Fitting a minibinder to a transposase surface

How do you hold on to a surface where greasy side chains sit among charged ones, and much of the chain runs in loops? A binder has to cover the hydrocarbon while leaving every buried charge and backbone group with a partner. That is the problem posed by our target, a transposase IS116/IS110/IS902 C-terminal domain-containing protein, of which we may be seeing just one domain.

Here is the target: MNFIAYQYFEGVDLMAIEGVSEGLIMTLIAEIGLEGIRKFPTAKQFTAWLRLAPNNKISGGKVLSHHLPKGSSRLKIAFRNTANAIGNLKEGWLAEFFKRLNYKKGRATAVSALARKLAVIIWNMLVKGQSYQPPSTYLFLDEKRKIAAAKRIQKQITKFGLTDKDIKIITG

And here is the starting binder, 84 residues long: MSFLEILDAALADVGFDPAAVREAMRVEEVEEARRKYLAGRSNASPYERALYFRFHAFAVRFSELNRVGDREGIARLVREYLAQ

This is the structural model for those sequences.
């Protein structure tokens, strides 16, 4: 087995976060690495270094300037691209966060907010040694899927006349 | 060194049989669950996702303990994981 994230991040698997791809991981390694991210004593300082707050607005009607402070633009872009991809997912607690904020504040705000949230999550995972733990409600985001699966299983039980004895053989 | 090679070495150092422990931890099932999950969250069942997430939590904690050489901590962590 070849868990590149485990190898580079001392047991942390960033791809456990839905929507995080090798592209973001490779950009993290290339731009800052594990030792570099550990130099930020707080997640807030890491997100500030990435300039993921919406403080770069311009007045006057010109297309939004992406004049970002040097040294973090490639990684900021990777975080924003990942946030946008998560926002297109059908399910997931981060996708739900994005969709709720998109509805209230618009897509640009939602992308920026989720990118910042991802940076906080990743900083905590890498610096504080935390595995990915979505809220318990999203461990049972499948509650709907579990109910649907149970209904399908019940249909099969009825269709084939399965008994409790038959079911116990399958489950052990 | 891969993560599993690092794990095997630490397990042997603490007095476990690495092959037996990896089998008991169901590492092959974890690998398959991860592969399914990365192809799309819904491709892994809730059970498979839980197995994958539990192993991830173990991997993080193990790596912390291994970095500082806490052999008793590693032994305790392994026993606790297998007791689940």
């Amino acid at each position: 087995m070849n868990f590149i994230a485990y190898q580079y991040f001392e047991g942390v698997d960033l791809m456990a976060i839905e929507g995080v791809s090798e592209g973001l991981i490779m950009t993290l390694i290339a731009e800052i690495g594990l030792e570099g991210i550990r130099k930020f004593p707080t997640a807030k300082q890491f997100t500030a270094w990435l300039r993921l707050a919406p403080n770069n607005k311009i007045s006057g009607g010109k297309v939004l300037s992406h004049h970002l402070p040097k040294g973090s633009s490639r990684l900021k872009i990777a975080f924003r691209n990942t946030a946008n991809a998560i926002g297109n997912l059908k399910e997931g607690w981060l996708a739900e966060f994005f969709k709720r904020l998109n509805y209230k504040k618009g897509r640009a705000t939602a992308v920026s907010a989720l990118a910042r949230k991802l940076a906080v999550i990743i900083w905590n995972m890498l610096v504080k040694g935390q595995s990915y733990q979505p809220p318990s409600t999203y461990l049972f985001l499948d509650e709907k899927r579990k109910i649907a699966a149970a209904k399908r299983i019940q249909k099969q039980i009825t269709k084939f006349g399965l008994t409790d004895k038959d079911i116990k053989i399958i489950t052990g | 060194m891969s993560f599993l090679e690092i794990l095997d070495a630490a397990l042997a150092d603490v007095g476990f049989d690495p092959a037996a422990v990896r089998e008991a931890m169901r590492v092959e099932e974890v690998e398959e669950a991860r592969r399914k999950y990365l192809a799309g969250r819904s491709n892994a069942s809730p059970y498979e996702r839980a197995l994958y997430f539990r192993f991830h939590a173990f991997a993080v904690r193990f790596s912390e303990l291994n970095r500082v050489g806490d052999r008793e901590g590693i032994a305790r962590l392994v026993r606790e994981y297998l007791a689940q």

All the structures are computed, and every change in binding reflects how a structure prediction model rates that variant's interface, with nothing measured. At each step a script makes a mutation in the best design so far, the incumbent, and we compare the two.

Step 1. We begin in the binder's first helix, with phenylalanine in place of Leu4, which rests against the target's Met1. My read on this mutation is a large predicted loss in affinity. The model cannot place the variant with confidence, so we have no new contacts to inspect. Perhaps the rigid ring is hard to accommodate in this particular arrangement of the chains. We keep the starting design.

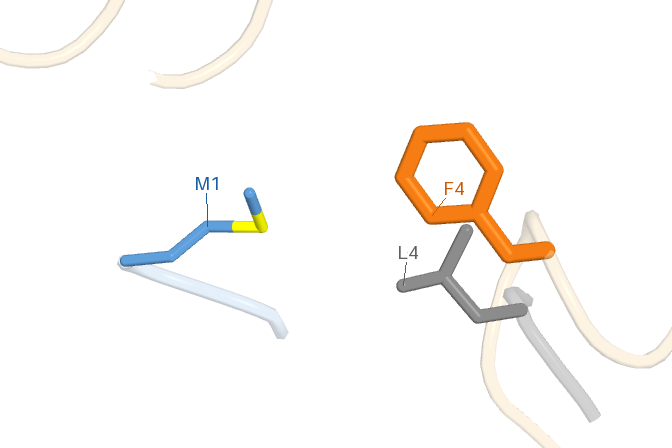
Phenylalanine in place of Leu4 near the target's Met1, with the old side chain gray, the new one orange and target residues blue. Throughout, dashed lines are the polar contacts of just the one model drawn; a bond that most other predictions lack is treated as absent in the text.

Step 2. Next door, we try valine in place of Phe3, whose ring lies against the target's Tyr6. Introduced into the incumbent, it produces a large loss in predicted binding, and no reliable complex emerges. Valine is also hydrophobic, but it probably lacks the reach and flat face needed to meet a tyrosine ring.

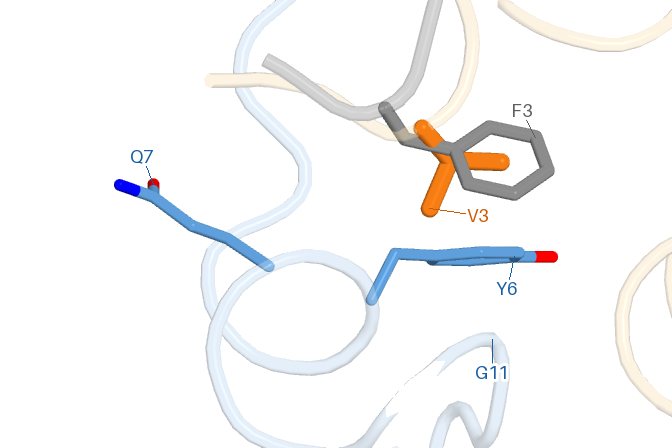
Valine in place of Phe3, overlaid on the earlier pose, with the target's Tyr6, Gln7 and Gly11.

Step 3. In helix 3, we put lysine in place of the binder's Leu38, which touches the target's Met15. If this mutation is introduced, binding is expected to weaken sharply. The docking becomes uncertain. Leucine against methionine is a natural nonpolar pairing, and a charge there would likely have to give up water for little in return.

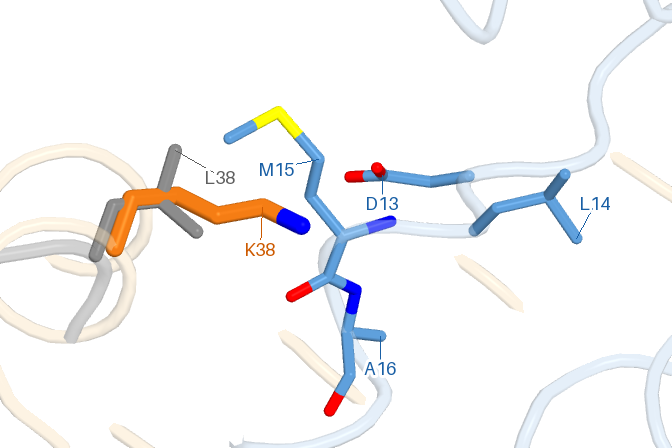
Lysine in place of Leu38, overlaid on the earlier pose, with the target's Asp13, Leu14, Met15 and Ala16.

Step 4. On the same helix comes asparagine in place of Glu31, which leans on the target's Met1. Here my read is a steep drop in predicted affinity, with no trustworthy placement of the binder. Asparagine is shorter and neutral, so glutamate's reach, its charge or both may matter.

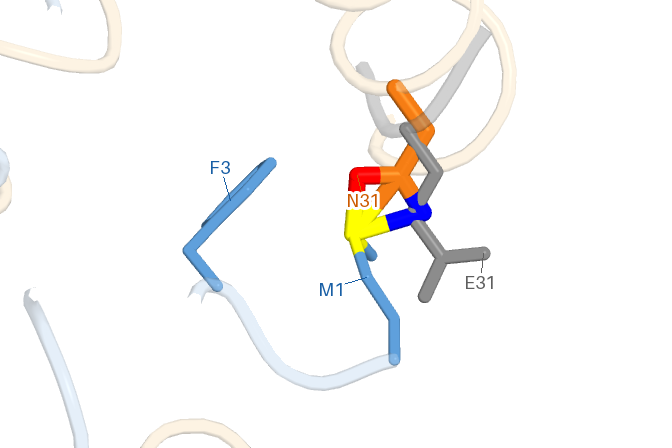
Asparagine in place of Glu31, with the target's Met1 and Phe3.

Step 5. Now we take glutamate in place of Tyr37. The tyrosine lies against the target's Ala16 and Glu18 and hydrogen-bonds to the backbone of Ala16. In the incumbent, this mutation produces a large loss in computed binding. The model settles on no convincing complex. A plausible reason is that we remove the ring and its hydroxyl while bringing a negative charge near Glu18.

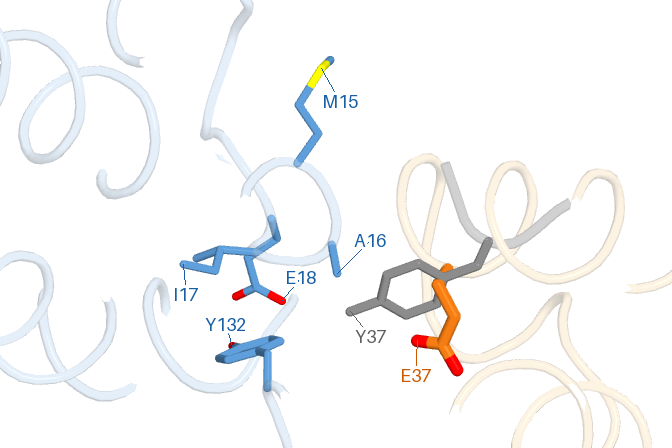
Glutamate in place of Tyr37, with the target's Met15, Ala16, Ile17, Glu18 and Tyr132.

Step 6. In helix 4, consider asparagine in place of Pro46, a residue with no consistent contact with the target. With this mutation, binding is predicted to weaken greatly, and the binder's position is left in doubt. The contacts do not explain it. Proline may help set the start of the helix, or the starting complex may be so marginal that almost any disturbance unsettles it.

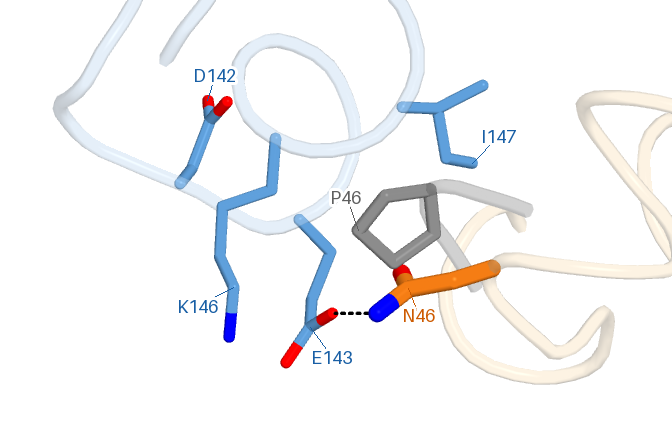
Asparagine in place of Pro46, with the target's Asp142, Glu143, Lys146 and Ile147.

Step 7. Back in helix 3, we have methionine in place of Arg34, which forms a salt bridge with the target's Asp13. I read this as a large loss in modelled affinity. No dependable binding geometry is found. Methionine keeps a long, flexible chain but has no charge to offer the aspartate, which suggests that the ion pair matters.

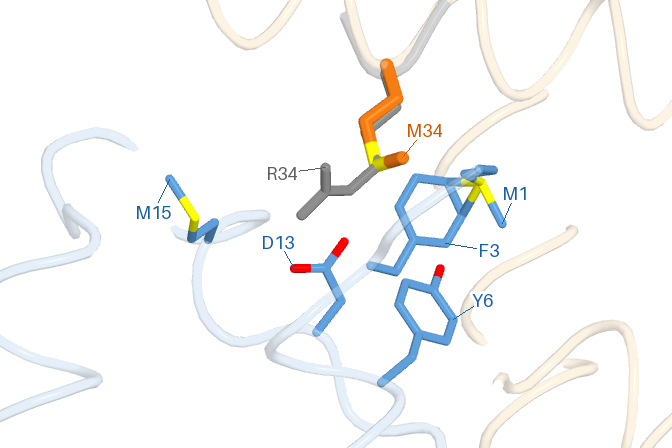
Methionine in place of Arg34, overlaid on the earlier pose, with the target's Met1, Phe3, Tyr6, Asp13 and Met15.

Step 8. We return to position 31, with tyrosine in place of the glutamate that touches the target's Met1. Introduced into the incumbent, it produces a severe loss in predicted binding, and the docking is again unresolved. A smaller and a larger neutral residue now fare alike, so I suspect this spot prefers glutamate's particular combination of flexibility and charge.

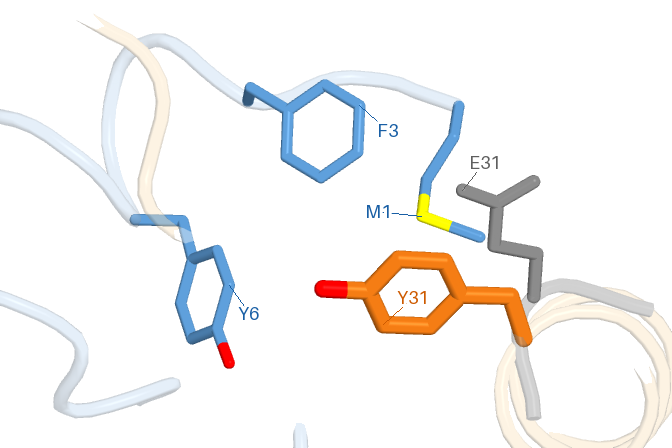
Tyrosine in place of Glu31, with the target's Met1, Phe3 and Tyr6.

Step 9. In helix 4, we try threonine in place of Ser63, which sits against the target's Glu10 and hydrogen-bonds to its backbone. If we add that one methyl group, binding is expected to become much weaker. The model loses confidence in the complex. The hydroxyl is still present, so the likely trouble is branching, which could crowd the target's loop or strain the helix. The starting design remains the incumbent.

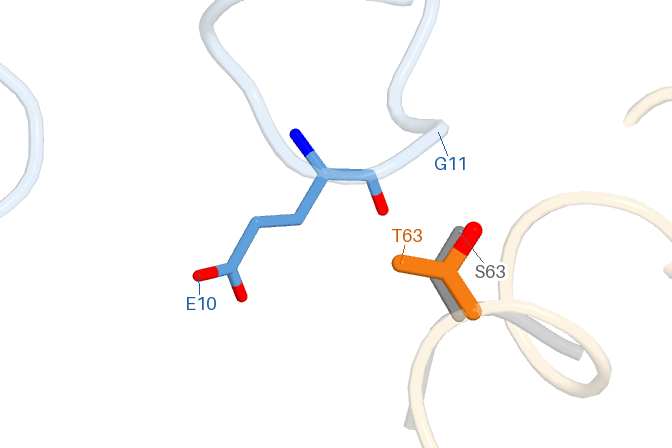
Threonine in place of Ser63, with the target's Glu10 and Gly11.

Step 10. One residue along, we put tyrosine in place of Glu64, which only grazes the target's Lys128 and Gly129. My read is a gain in predicted affinity. The tyrosine settles against both residues, and the binder moves on the target. The binder's Phe3 now reaches Gly11, and its Phe53 and His56 meet Ala16. In exchange, its Tyr37 no longer lies against Ala16, and its Arg41 gives up salt bridges to the target's Glu18 and Asp142. Glycine leaves the backbone exposed and lysine has a long hydrocarbon stem, so together they plausibly make a good seat for a ring, though the rearrangement may contribute too. Tyr64 joins the incumbent.

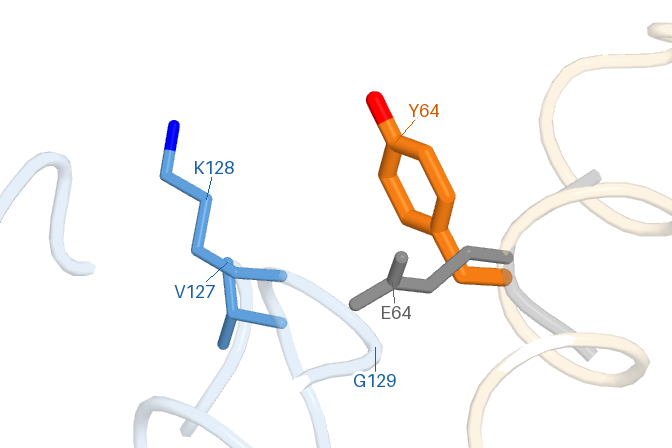
Tyrosine in place of Glu64, with the old binder overlaid on the new pose, beside the target's Val127, Lys128 and Gly129.

Step 11. In the loop at the binder's amino terminus, we try aspartate in place of Ser2, which has no lasting contact with the target. Added to the incumbent, it produces a loss in predicted binding. The aspartate just brushes the target's Met1 and Asn2, the binder repositions, and its His56 comes against the target's Asp13. The new charge finds no clear partner, but these contacts leave the cause open. Ser2 stays.

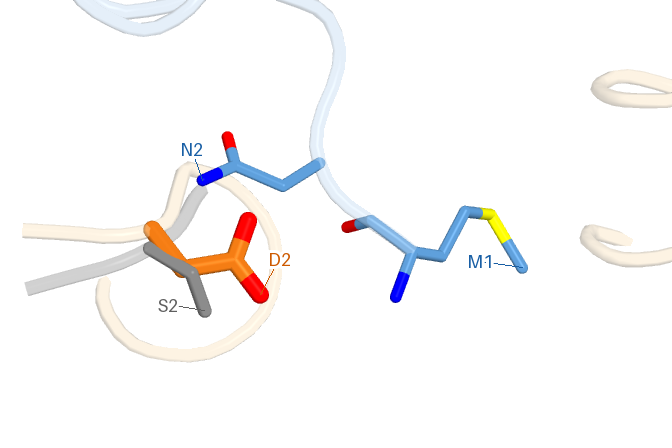
Aspartate in place of Ser2, with the target's Met1 and Asn2.

Step 12. Now take tryptophan in place of Tyr64, the ring lying across the target's Lys128 and Gly129. If it is introduced, binding is predicted to weaken greatly. Tryptophan keeps the contact with Gly129 but loses Lys128, while the binder's His56 again meets the target's Asp13. Apparently being aromatic is not enough, and the wider indole fits this seat less well. We keep tyrosine.

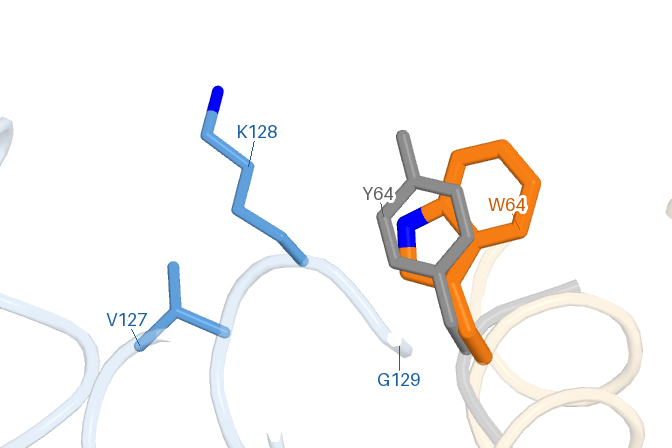
Tryptophan in place of Tyr64, with the target's Val127, Lys128 and Gly129.

Step 13. We revisit the binder's Leu38, still against the target's Met15, and put glutamate in its place. My read is a large fall in computed affinity. The glutamate hydrogen-bonds to the target's Asn2 instead, and the binder slips into a different position. Its His56 gains contact with Asp13, including a backbone hydrogen bond, but its Arg34 loses the salt bridge to Asp13 and its Tyr52 loses a hydrogen bond to the backbone of Ala16. With charges of both signs faring badly, I infer that Met15 wants a nonpolar neighbour.

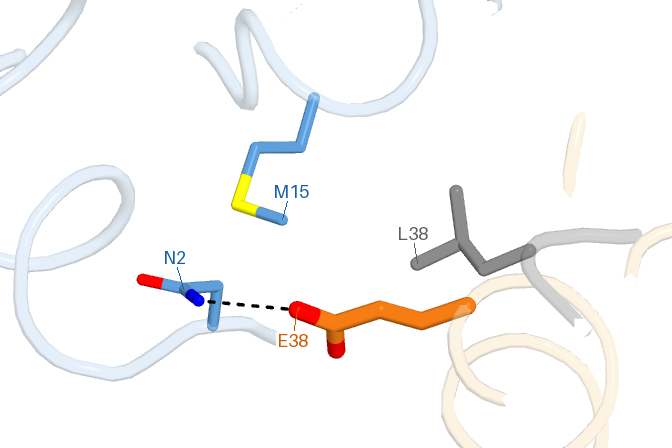
Glutamate in place of Leu38, with the target's Asn2 and Met15.

Step 14. In helix 4, we try glutamate in place of Arg67. This arginine lies against the target's Arg38, positive charge near positive charge, and hydrogen-bonds to the backbone of the target's Val127. Introduced into the incumbent, the reversal produces a large loss in predicted binding, with no credible docking. Simple charge counting would suggest the opposite. But arginines can stack, and glutamate cannot donate a hydrogen bond to a backbone carbonyl. It might also be repelled by the target's Glu10, which pairs with Arg67 in the starting design.

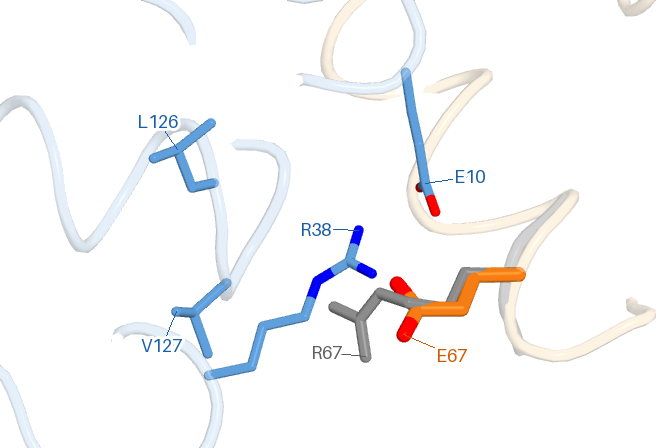
Glutamate in place of Arg67, overlaid on the earlier pose, with the target's Glu10, Arg38, Leu126 and Val127.

Step 15. We come back to phenylalanine in place of Leu4. In the present incumbent, the leucine has no regular contact with the target. If phenylalanine is introduced now, binding is predicted to improve. The ring meets the target's Tyr6, and the binder's Ser63 trades its hydrogen bond to the backbone of Glu10 for one to the target's Arg38. This is the mutation from step 1, and the only sequence difference is Tyr64. The repositioning that comes with that tyrosine probably gives the ring a useful approach to Tyr6, so a mutation's value depends on its background. Phe4 joins the incumbent.

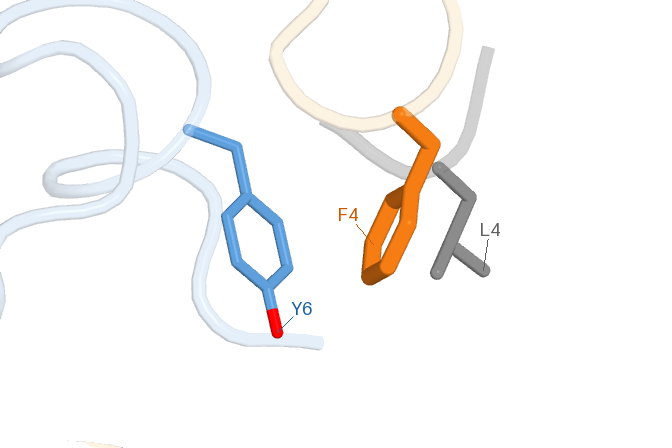
Phenylalanine in place of Leu4, with the target's Tyr6.

Step 16. In helix 4, we put tyrosine in place of Arg54, which makes no persistent contact with the target. I read this as a large loss in predicted affinity. The tyrosine merely skims the target's Leu141. The binder's Tyr37 and His56 gain hydrogen bonds to the backbones of Ala16 and Asp13, respectively, and His56 also rests against Asp13. Meanwhile its Phe3 leaves the target's Glu10, and its Ser63 lets go of the target's Arg38. The effect seems indirect, and the contacts do not show how it arises. Arg54 stays.

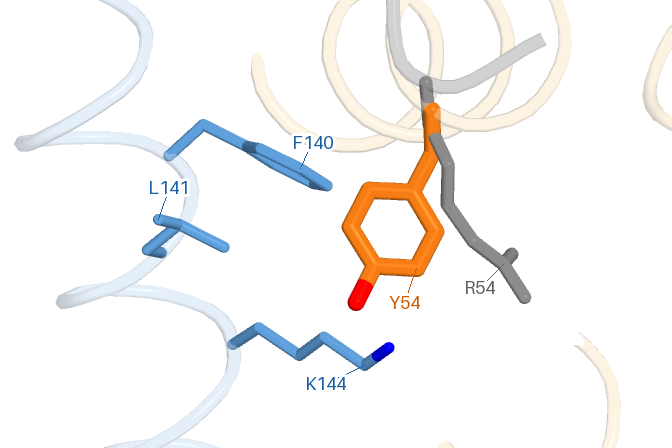
Tyrosine in place of Arg54, with the target's Phe140, Leu141 and Lys144.

The best design overall carries tyrosine in place of Glu64 and phenylalanine in place of Leu4. Its predicted binding is far better than that of the start, and its interface is modelled with confidence.

Here is its sequence: MSFFEILDAALADVGFDPAAVREAMRVEEVEEARRKYLAGRSNASPYERALYFRFHAFAVRFSYLNRVGDREGIARLVREYLAQ

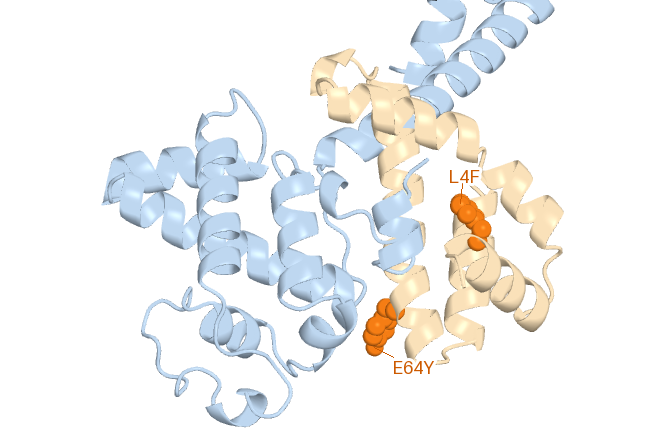
The whole final complex, with the target pale blue, the binder pale orange and the side chains that differ from the start as orange spheres.

So what does this target want? The predictions favor aromatic rings at two sites: a tyrosine at binder position 64 across the target's Lys128 and Gly129, and, with that in place, phenylalanines at both 3 and 4 against the target's Tyr6. They favor a nonpolar leucine at binder position 38 for Met15, arginine at 34 for Asp13, and glutamate at 31, which touches Met1 and hydrogen-bonds to Tyr6 in the final model. They also favor a small serine at 63, bonding to the target's Glu10 and Arg38, and arginine at 67, reaching the backbone of Val127.

The binder's helix 4 supplies the rest of the modelled interface, through residues that are never varied here. Its Tyr52, Phe53 and His56 gather around the target's Ala16, with Tyr52 also bonding to Asp13. Its Val60 nestles among Val12, Met125 and the loop from Gly129 to Ser131, and its Arg61 bonds to the backbone of Lys128 and Gly129.

As for what to avoid, the predictions argue against a charge facing Met15, valine at binder position 3, threonine at 63, tryptophan at 64, and glutamate at 37 or 67. They also counsel care with the binder's Ser2, Pro46 and Arg54, where the mutations tried lower predicted binding even though the original residues hardly engage the target.